# Shaping a minibinder against ribose 5-phosphate isomerase B

A phenylalanine sits in a loop of bacterial ribose 5-phosphate isomerase B, offering an aromatic ring among charged and polar neighbors. This loop, the strand before it and a nearby arginine-bearing helix form most of the site for a 79-residue minibinder. All structures and outcomes here are computational predictions, not measurements, and only experiments could confirm them.

Target sequence: MKIAIAADHAAFDMKNELVAFLRESGNQVDDLGPFSADRVDYPDFAARACARVADKSVHRVVLVCGSGIGMAMSANKISGCRAVVAHNSWEAEMARRHNDANVICFGSRSMGIDVVKQSLAVFIATEFDGGRHTGRVAKMSKLDGSAISDVPGE

Starting binder sequence: GPDDSDDELRKIYQILAAAYFKSKRNPKDKKDRKIAKKLDKLLKRLEKYFRKNGDKGSSPSPDELFTEDEKRLIRKFRQ

This is the structural model for those sequences.
């Protein structure tokens, strides 16, 4: 599978471990950085990585920061991206099966590497169920503009 | 050494990625859209290079990977 991965400086080491893990599992991995522990602005890295799934040059995006939360918030502002913070393999599976998530986020300070690797493996291997979930995902995707236009005075 | 070129390319990547995000702030500006397209091409070239070569071995210098026009653009963002 084609995968892009990015982090902030707090998650630099976890990013490198996940790159190795994904490559050992037979995936094509584009490491989008950072490439040192120097301070970076994580929304820039989220935007770059998410552009790769939005333009379909990769199938999945992995984002890592201290908690994963800021990365998910940034990713969900980008059209075509559906990001989840997954704390375990069950959440990673459901995000794929029911929500067609294409971005998974982890926290280097809040999550253990073994649980992260387990969740990531499930996220990569799990297909979208389709069926009744397709219409719900389509409605979710339309919220970018419809919530603003449907609210008087906003 | 051989790893010095990889470190330089990674530093260039981070600078260009930040510039790319800045160029997306004003989506109606023609100059910014044109800059964003140039930066996307350079970023994808570096991303492909890093994927194929990883963190190991020798790599081309910026002089070998980029045109003179591209090197001029990179220098602008390094300041």
């Amino acid at each position: 599978m084609k995968i892009a991965i990015a982090a902030d400086h707090a998650a630099f080491d976890m990013k490198n471990e996940l790159v190795a893990f994904l490559r050992e599992s037979g995936n094509q991995v584009d490491d989008l950085g950072p490439f040192s522990a120097d301070r970076v602005d994580y929304p820039d890295f989220a935007a770059r990585a998410c552009a790769r799934v939005a333009d379909k040059s990769v199938h999945r995006v992995v984002l890592v920061c201290g908690s994963g939360i800021g990365m998910a918030m940034s990713a969900n502002k980008i059209s075509g991206c559906r990001a989840v913070v997954a704390h375990n393999s069950w959440e990673a599976e459901m995000a794929r099966r029911h929500n067609d998530a294409n971005v998974i986020c982890f926290g280097s300070r809040s999550m253990g590497i073994d649980v992260v690797k387990q969740s990531l493996a499930v996220f990569i291997a799990t297909e979208f169920d389709g069926g009744r979930h397709t219409g719900r995902v389509a409605k979710m995707s339309k919220l970018d503009g419809s919530a603003i236009s449907d609210v008087p005075g906003e | 050494g051989p790893d010095d070129s990889d470190d330089e390319l990674r530093k260039i990547y981070q600078i260009l990625a930040a510039a790319y995000f800045k160029s997306k702030r004003n989506p109606k500006d023609k100059k910014d859209r044109k800059i964003a397209k140039k930066l996307d091409k350079l970023l994808k070239r570096l991303e492909k290079y890093f994927r194929k070569n990883g963190d190991k071995g020798s790599s081309p210098s910026p002089d070998e990977l980029f045109t003179e026009d591209e090197k001029r653009l990179i220098r602008k963002f390094r300041q």

The binder presents two helices. In the starting model, helix 1 lies against the target's F35 loop and the helix carrying D44 and F45, while helix 2 meets the target's R48, R52 and D30 with charged side chains. Each variant makes one change to the binder and is compared with the parent, the best design up to that point.

## 1. D55R

Binder D55, in helix 2, has no stable contact with the target. Reversing its charge leaves the calculation essentially indifferent, and the parent stays. The arginine finds no lasting partner either, which probably explains the tie. Elsewhere, binder R51 comes near the similarly charged target R52.

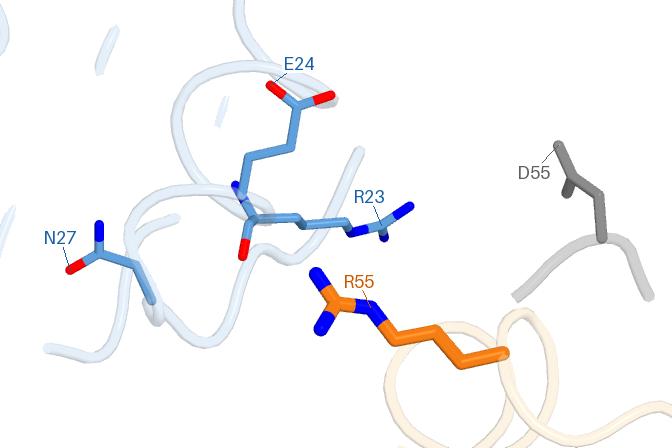
D55R with the old binder overlaid on the new pose, showing the old side chain in gray, the new one in orange and target R23, E24 and N27 in blue. Here and below, any dashes link polar atoms that lie close in one sampled model; the text follows the consensus of the predictions, so the two can differ.

## 2. Y20W

Binder Y20, in helix 1, only grazes target R48 and A51. Tryptophan is neither favored nor disfavored, so it is not kept. The larger ring rests against target A47, R48 and A51, and binder R51 picks up target V29, but the added contact brings no clear predicted benefit.

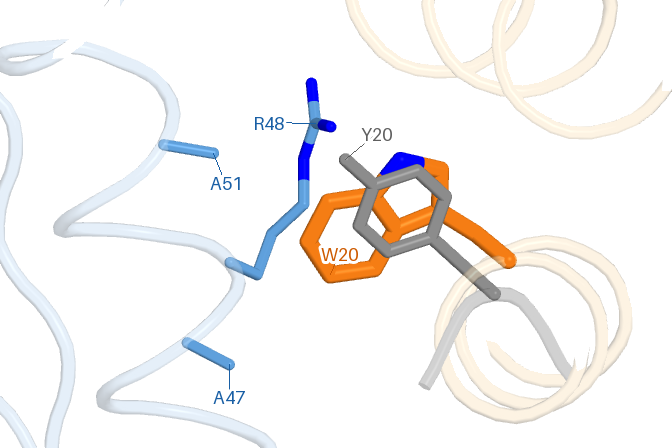
Y20W beside target A47, R48 and A51.

## 3. Y13K

The ring of binder Y13, in helix 1, lies against target L32 and F35. The calculation disfavors lysine here, and the change is dropped. The variant cannot be placed on the target with confidence. A flexible, charged chain is probably a poor substitute for a broad ring on this hydrophobic patch.

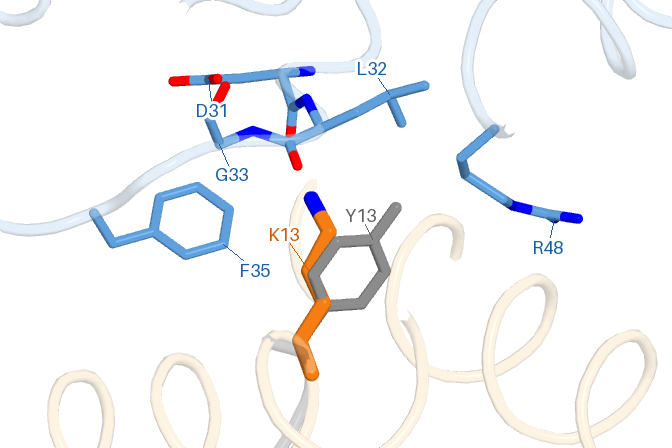
Y13K overlaid on the parent's pose, with target D31, L32, G33, F35 and R48.

## 4. E47R

Binder E47, in helix 2, touches target L32 and forms salt bridges with target R48 and R52. Arginine is disfavored, and the glutamate stays. No reliable binding arrangement emerges. The likely cause is that the change replaces attraction with repulsion, bringing a positive charge toward the target's arginines.

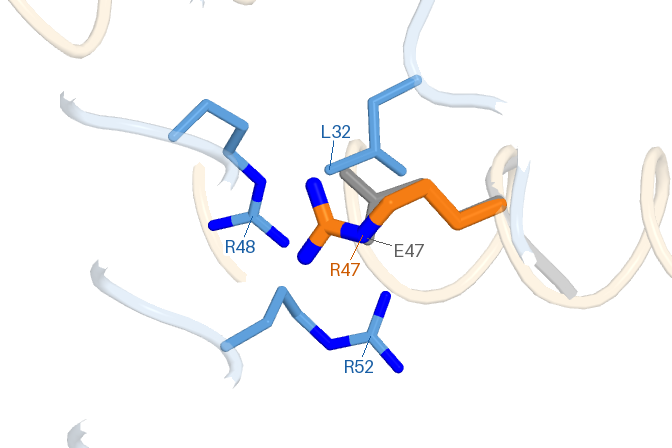
E47R overlaid on the parent's pose, with target L32, R48 and R52.

## 5. D40Y

Also in helix 2, binder D40 makes a salt bridge with target R48. The tyrosine variant is disfavored by the calculation and set aside. Its placement is uncertain, so its contacts cannot be read. A bulky ring may be unable to reproduce the close polar pairing of a short side chain.

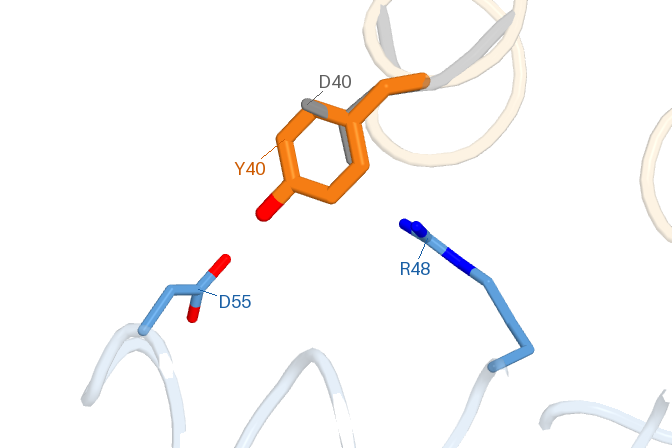
D40Y overlaid on the parent's pose, with target R48 and D55.

## 6. F50L

Binder F50, in helix 2, meets target F35 in a contact between aromatic residues. The calculation disfavors leucine, leaving the parent in place. The model no longer settles on a convincing complex. Leucine is hydrophobic too, which suggests that the reach or flat face of the ring matters.

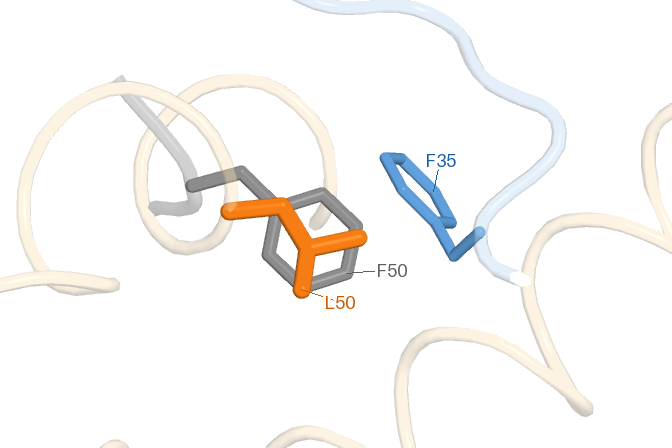
F50L overlaid on the parent's pose, with target F35.

## 7. F21A

Binder F21, in helix 1, presses against target D44 and A47. Cutting it back to alanine is strongly favored, and this variant becomes the parent. A21 keeps the contact with D44 and gives up A47. The ring may have been crowding the target helix or shielding its aspartate from water. A residue can touch the target and still be a liability.

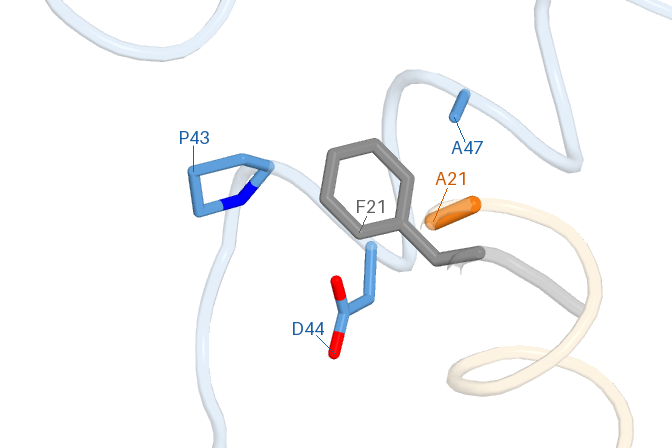
F21A beside target P43, D44 and A47.

## 8. D55R

In the new parent, binder D55 still lacks a regular partner on the target. Arginine again makes no appreciable difference to the calculation and is not adopted. It forms no persistent contact, consistent with a position outside the interface.

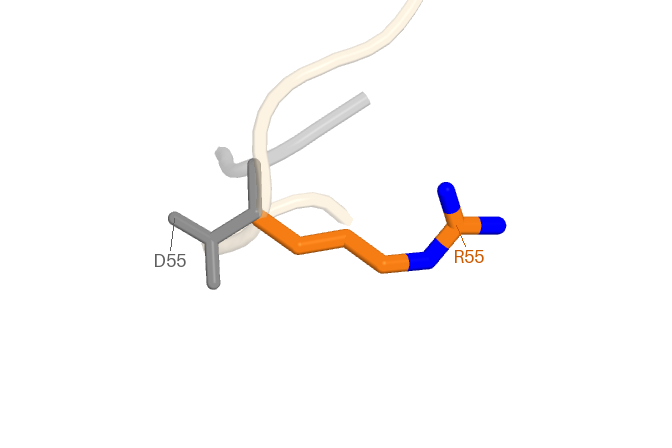
D55R, with no target residue near enough to be drawn.

## 9. A17V

Binder A17 lies one turn of helix 1 from position 21 and makes no consistent target contact. Valine is favored by the calculation and is carried forward. Its branched side chain reaches target D44, F45 and R48, and binder Y13 gains a hydrogen bond to the backbone of target L32. Valine seems to fill a space that alanine leaves open.

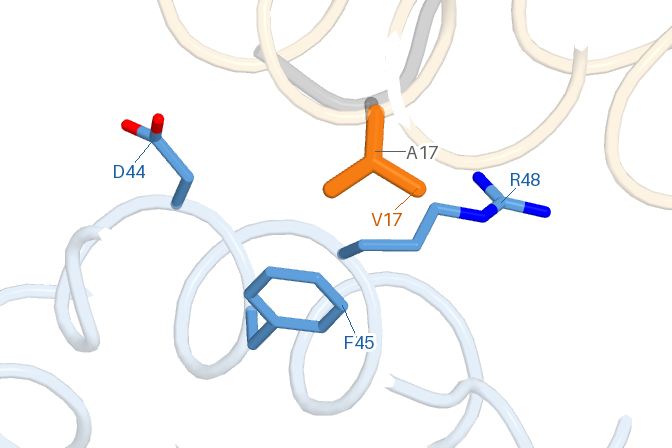
A17V beside target D44, F45 and R48.

## 10. A21V

The same substitution now goes to binder A21, which touches target D44. Here the calculation disfavors it, so alanine remains. V21 contacts target D44 and A47, as phenylalanine did, while binder Q14 loses its contact with target P34 and its hydrogen bond to the F35 backbone. Extra bulk here may push helix 1 out of position.

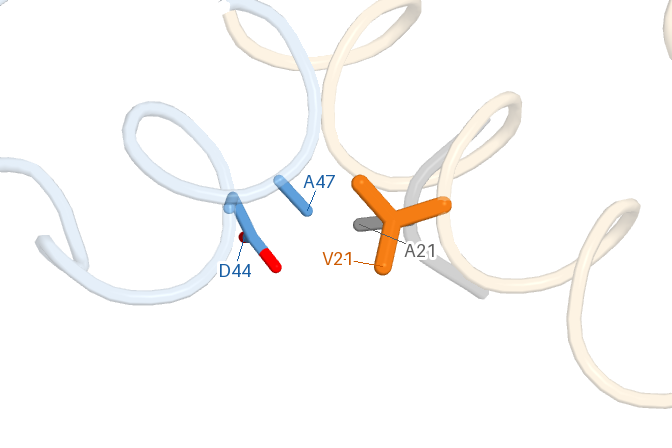
A21V beside target D44 and A47.

## 11. D40N

Binder D40 pairs with target R48 but also lies near the negative charge of target D55. Asparagine comes out about even, and the parent is unchanged. N40 hydrogen-bonds to R48 in place of the salt bridge. Losing some attraction may be offset by losing the repulsion from D55; in any case, the charge appears dispensable when the shape is kept.

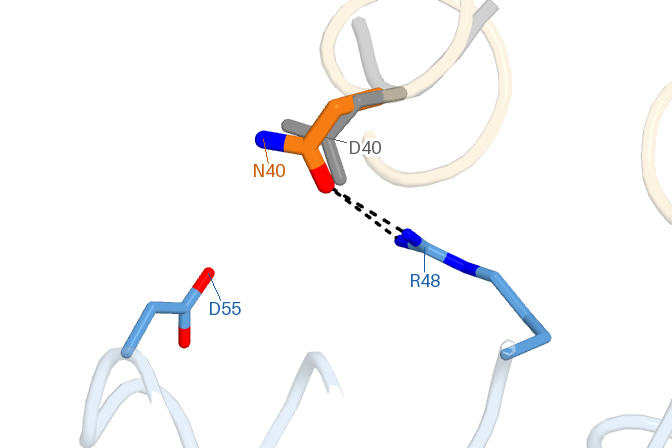
D40N beside target R48 and D55.

## 12. R51W

Binder R51, in helix 2, lies along target Q28 and V29 and forms a salt bridge with target D30. Tryptophan is disfavored and goes no further. It keeps the Q28 and V29 contacts and hydrogen-bonds to the V29 backbone, but the salt bridge is gone. A large, rigid ring may be a poor replacement on this polar strand.

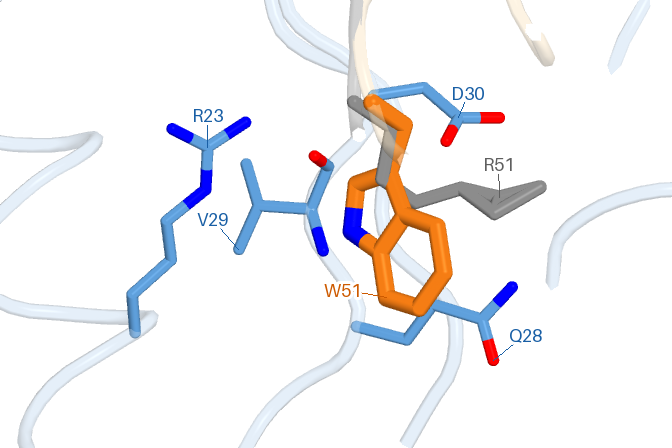
R51W beside target R23, Q28, V29 and D30.

## 13. D40Q

This change puts glutamine in place of binder D40, the partner of target R48 and neighbor of target D55. The calculation strongly disfavors it, and aspartate is retained. No dependable pose is found. Since asparagine is tolerated, loss of charge alone is an unlikely explanation. Glutamine is one methylene longer, which points, as tyrosine does, to a need for a short side chain.

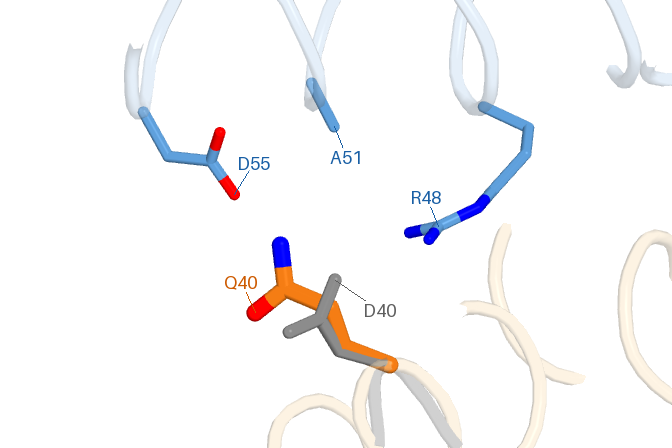
D40Q overlaid on the parent's pose, with target R48, A51 and D55.

## 14. R51N

Asparagine replaces binder R51, which contacts target Q28 and V29 and pairs with D30. This variant is favored and takes over as the parent. N51 rests against target D31 and hydrogen-bonds to its backbone and to target R23. Both tryptophan and asparagine give up the salt bridge, so the advantage plausibly lies in how the compact amide fits these new partners.

Helix 1 contacts shift as well. Binder R10 gains a hydrogen bond to the target F35 backbone, while binder Q14 leaves target P34, F35 and F45 and reaches V40. This rearrangement may also contribute.

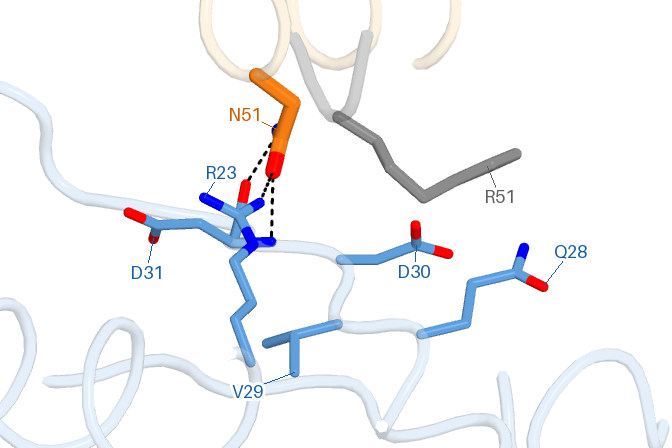
R51N beside target R23, Q28, V29, D30 and D31.

## 15. Y20W

Binder Y20 now sits firmly against target R48 and A51. The calculation has no clear preference between it and tryptophan, so tyrosine stays. W20 extends the contact to target A47, but either ring appears to cover this surface adequately.

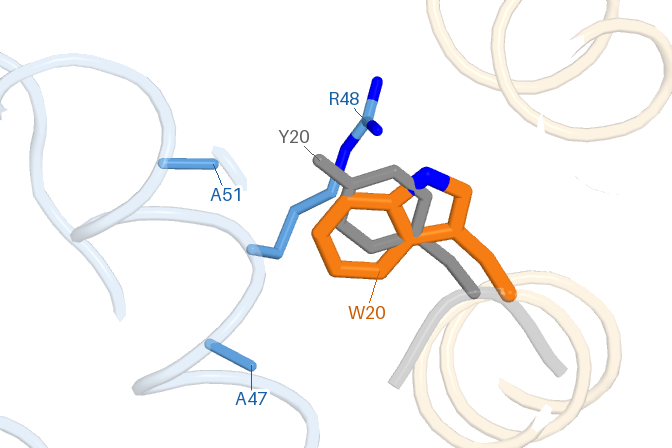
Y20W in the current parent, beside target A47, R48 and A51.

## 16. V17G

Binder V17 nestles against target D44 and F45. Glycine is strongly disfavored by the calculation, and valine is kept. G17 scarcely reaches D44, binder R10 loses its hydrogen bond to target F35, and binder Q14 leaves target V40. In helix 2, binder K44 and E47 gain salt bridges with target D55 and R52, respectively, while binder D40 approaches the like charge of D55. Glycine probably empties the space that valine fills, and it may also loosen the helix.

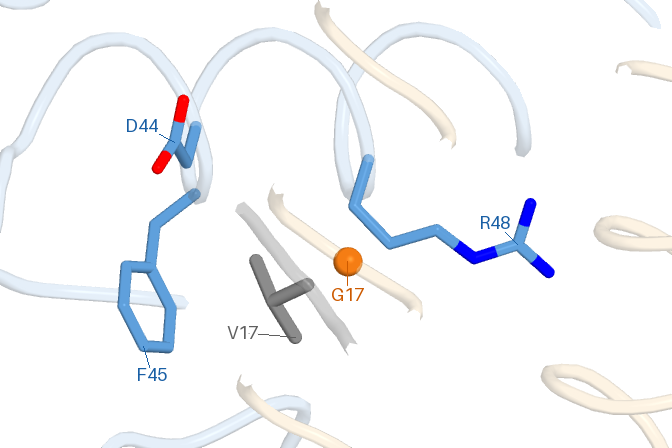
V17G beside target D44, F45 and R48.

## 17. D55R

Binder D55 remains without a steady target contact in this parent. The calculation treats the arginine variant as roughly equivalent, and it is not taken up. R55 also stays unpaired, so the sign of the charge here seems to matter little.

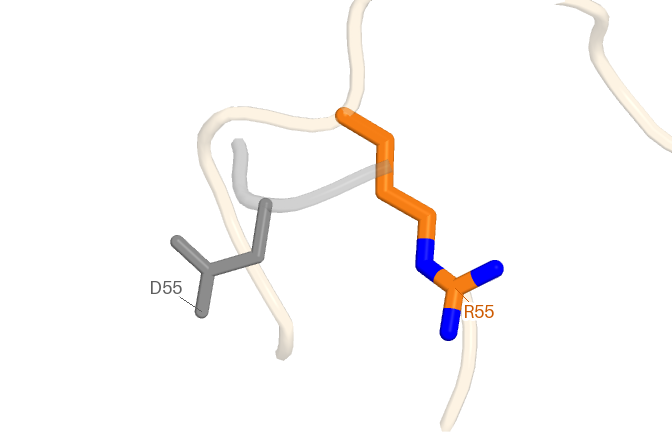
D55R with the old binder overlaid on the new pose and no target residue close enough to show.

## 18. A21T

Threonine puts a hydroxyl group at binder position 21, where alanine touches target D44. The change is disfavored, and the parent stands. T21 keeps that contact and even hydrogen-bonds to D44, so the contacts alone do not explain the result. Taken with valine and phenylalanine, it suggests that there is little room for more than a methyl group.

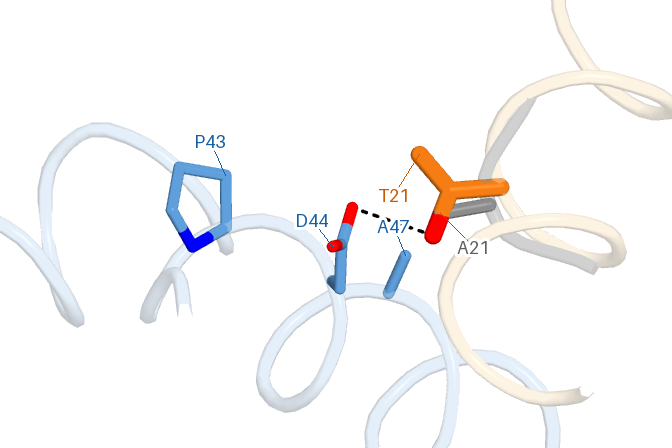
A21T beside target P43, D44 and A47.

## 19. R10A

Binder R10, in helix 1, lies against target F35 and hydrogen-bonds to its backbone. Alanine is neither favored nor disfavored, and arginine is retained. A10 still touches F35 without the hydrogen bond, and binder Y13 gains contact with target F45. The hydrogen bond may contribute little, or the new contact may make up for it.

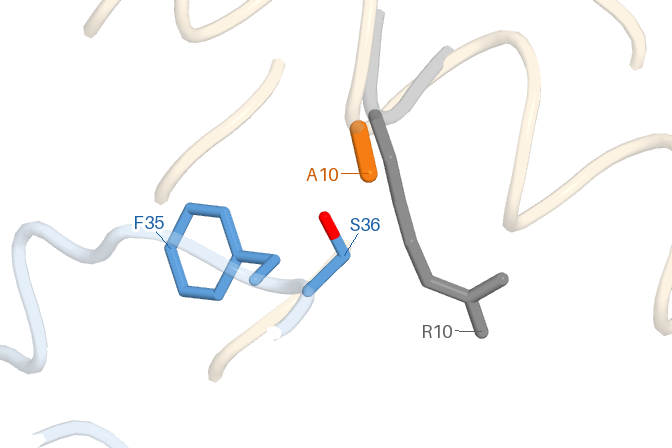
R10A beside target F35 and S36.

## What the predictions favor at this site

The best design overall is variant 14, which carries F21A, A17V and R51N. The calculation strongly favors it over the starting binder and models its interface with confidence.

Final binder sequence: GPDDSDDELRKIYQILVAAYAKSKRNPKDKKDRKIAKKLDKLLKRLEKYFNKNGDKGSSPSPDELFTEDEKRLIRKFRQ

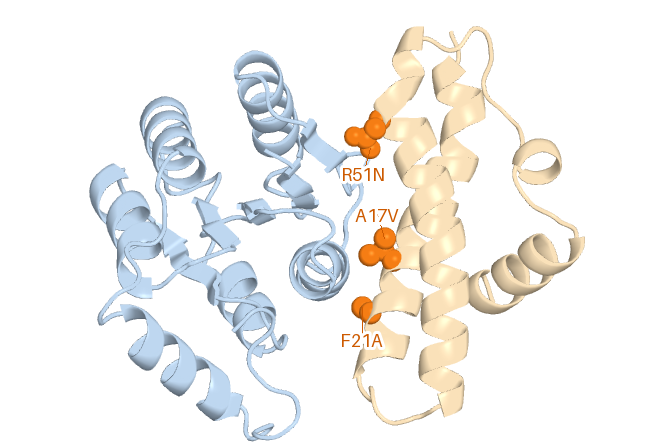
The final complex, with the target in pale blue, the binder in pale orange and the side chains that differ from the start as orange spheres.

Around target L32 and F35, the predictions favor aromatic rings at binder positions 13 and 50. Lysine at 13 and leucine at 50 are both disfavored. Nearby, binder Q14 hydrogen-bonds to target S36 and touches V40, though it is never varied, and binder position 10 accepts arginine or alanine.

Against target D44 and F45, size appears decisive. Binder position 17 does best with valine, less well with alanine and poorly with glycine. One turn away, position 21 does best with alanine, and every larger residue tried is disfavored.

Target R48 is flanked by binder Y20, D40, L43 and E47. The predictions favor glutamate over arginine at 47 and a short polar residue, aspartate or asparagine, at 40, where glutamine and tyrosine are best avoided. Position 20 accepts tyrosine or tryptophan, and L43 is untested.

Beside target R23 and D31, the preferred residue at binder position 51 is a compact, hydrogen-bonding asparagine rather than arginine or tryptophan, while reversing the charge at binder position 55 offers nothing. Overall, the predictions favor keeping the aromatic and acidic anchors and matching each remaining side chain to the space available, without adding bulk merely to gain contacts.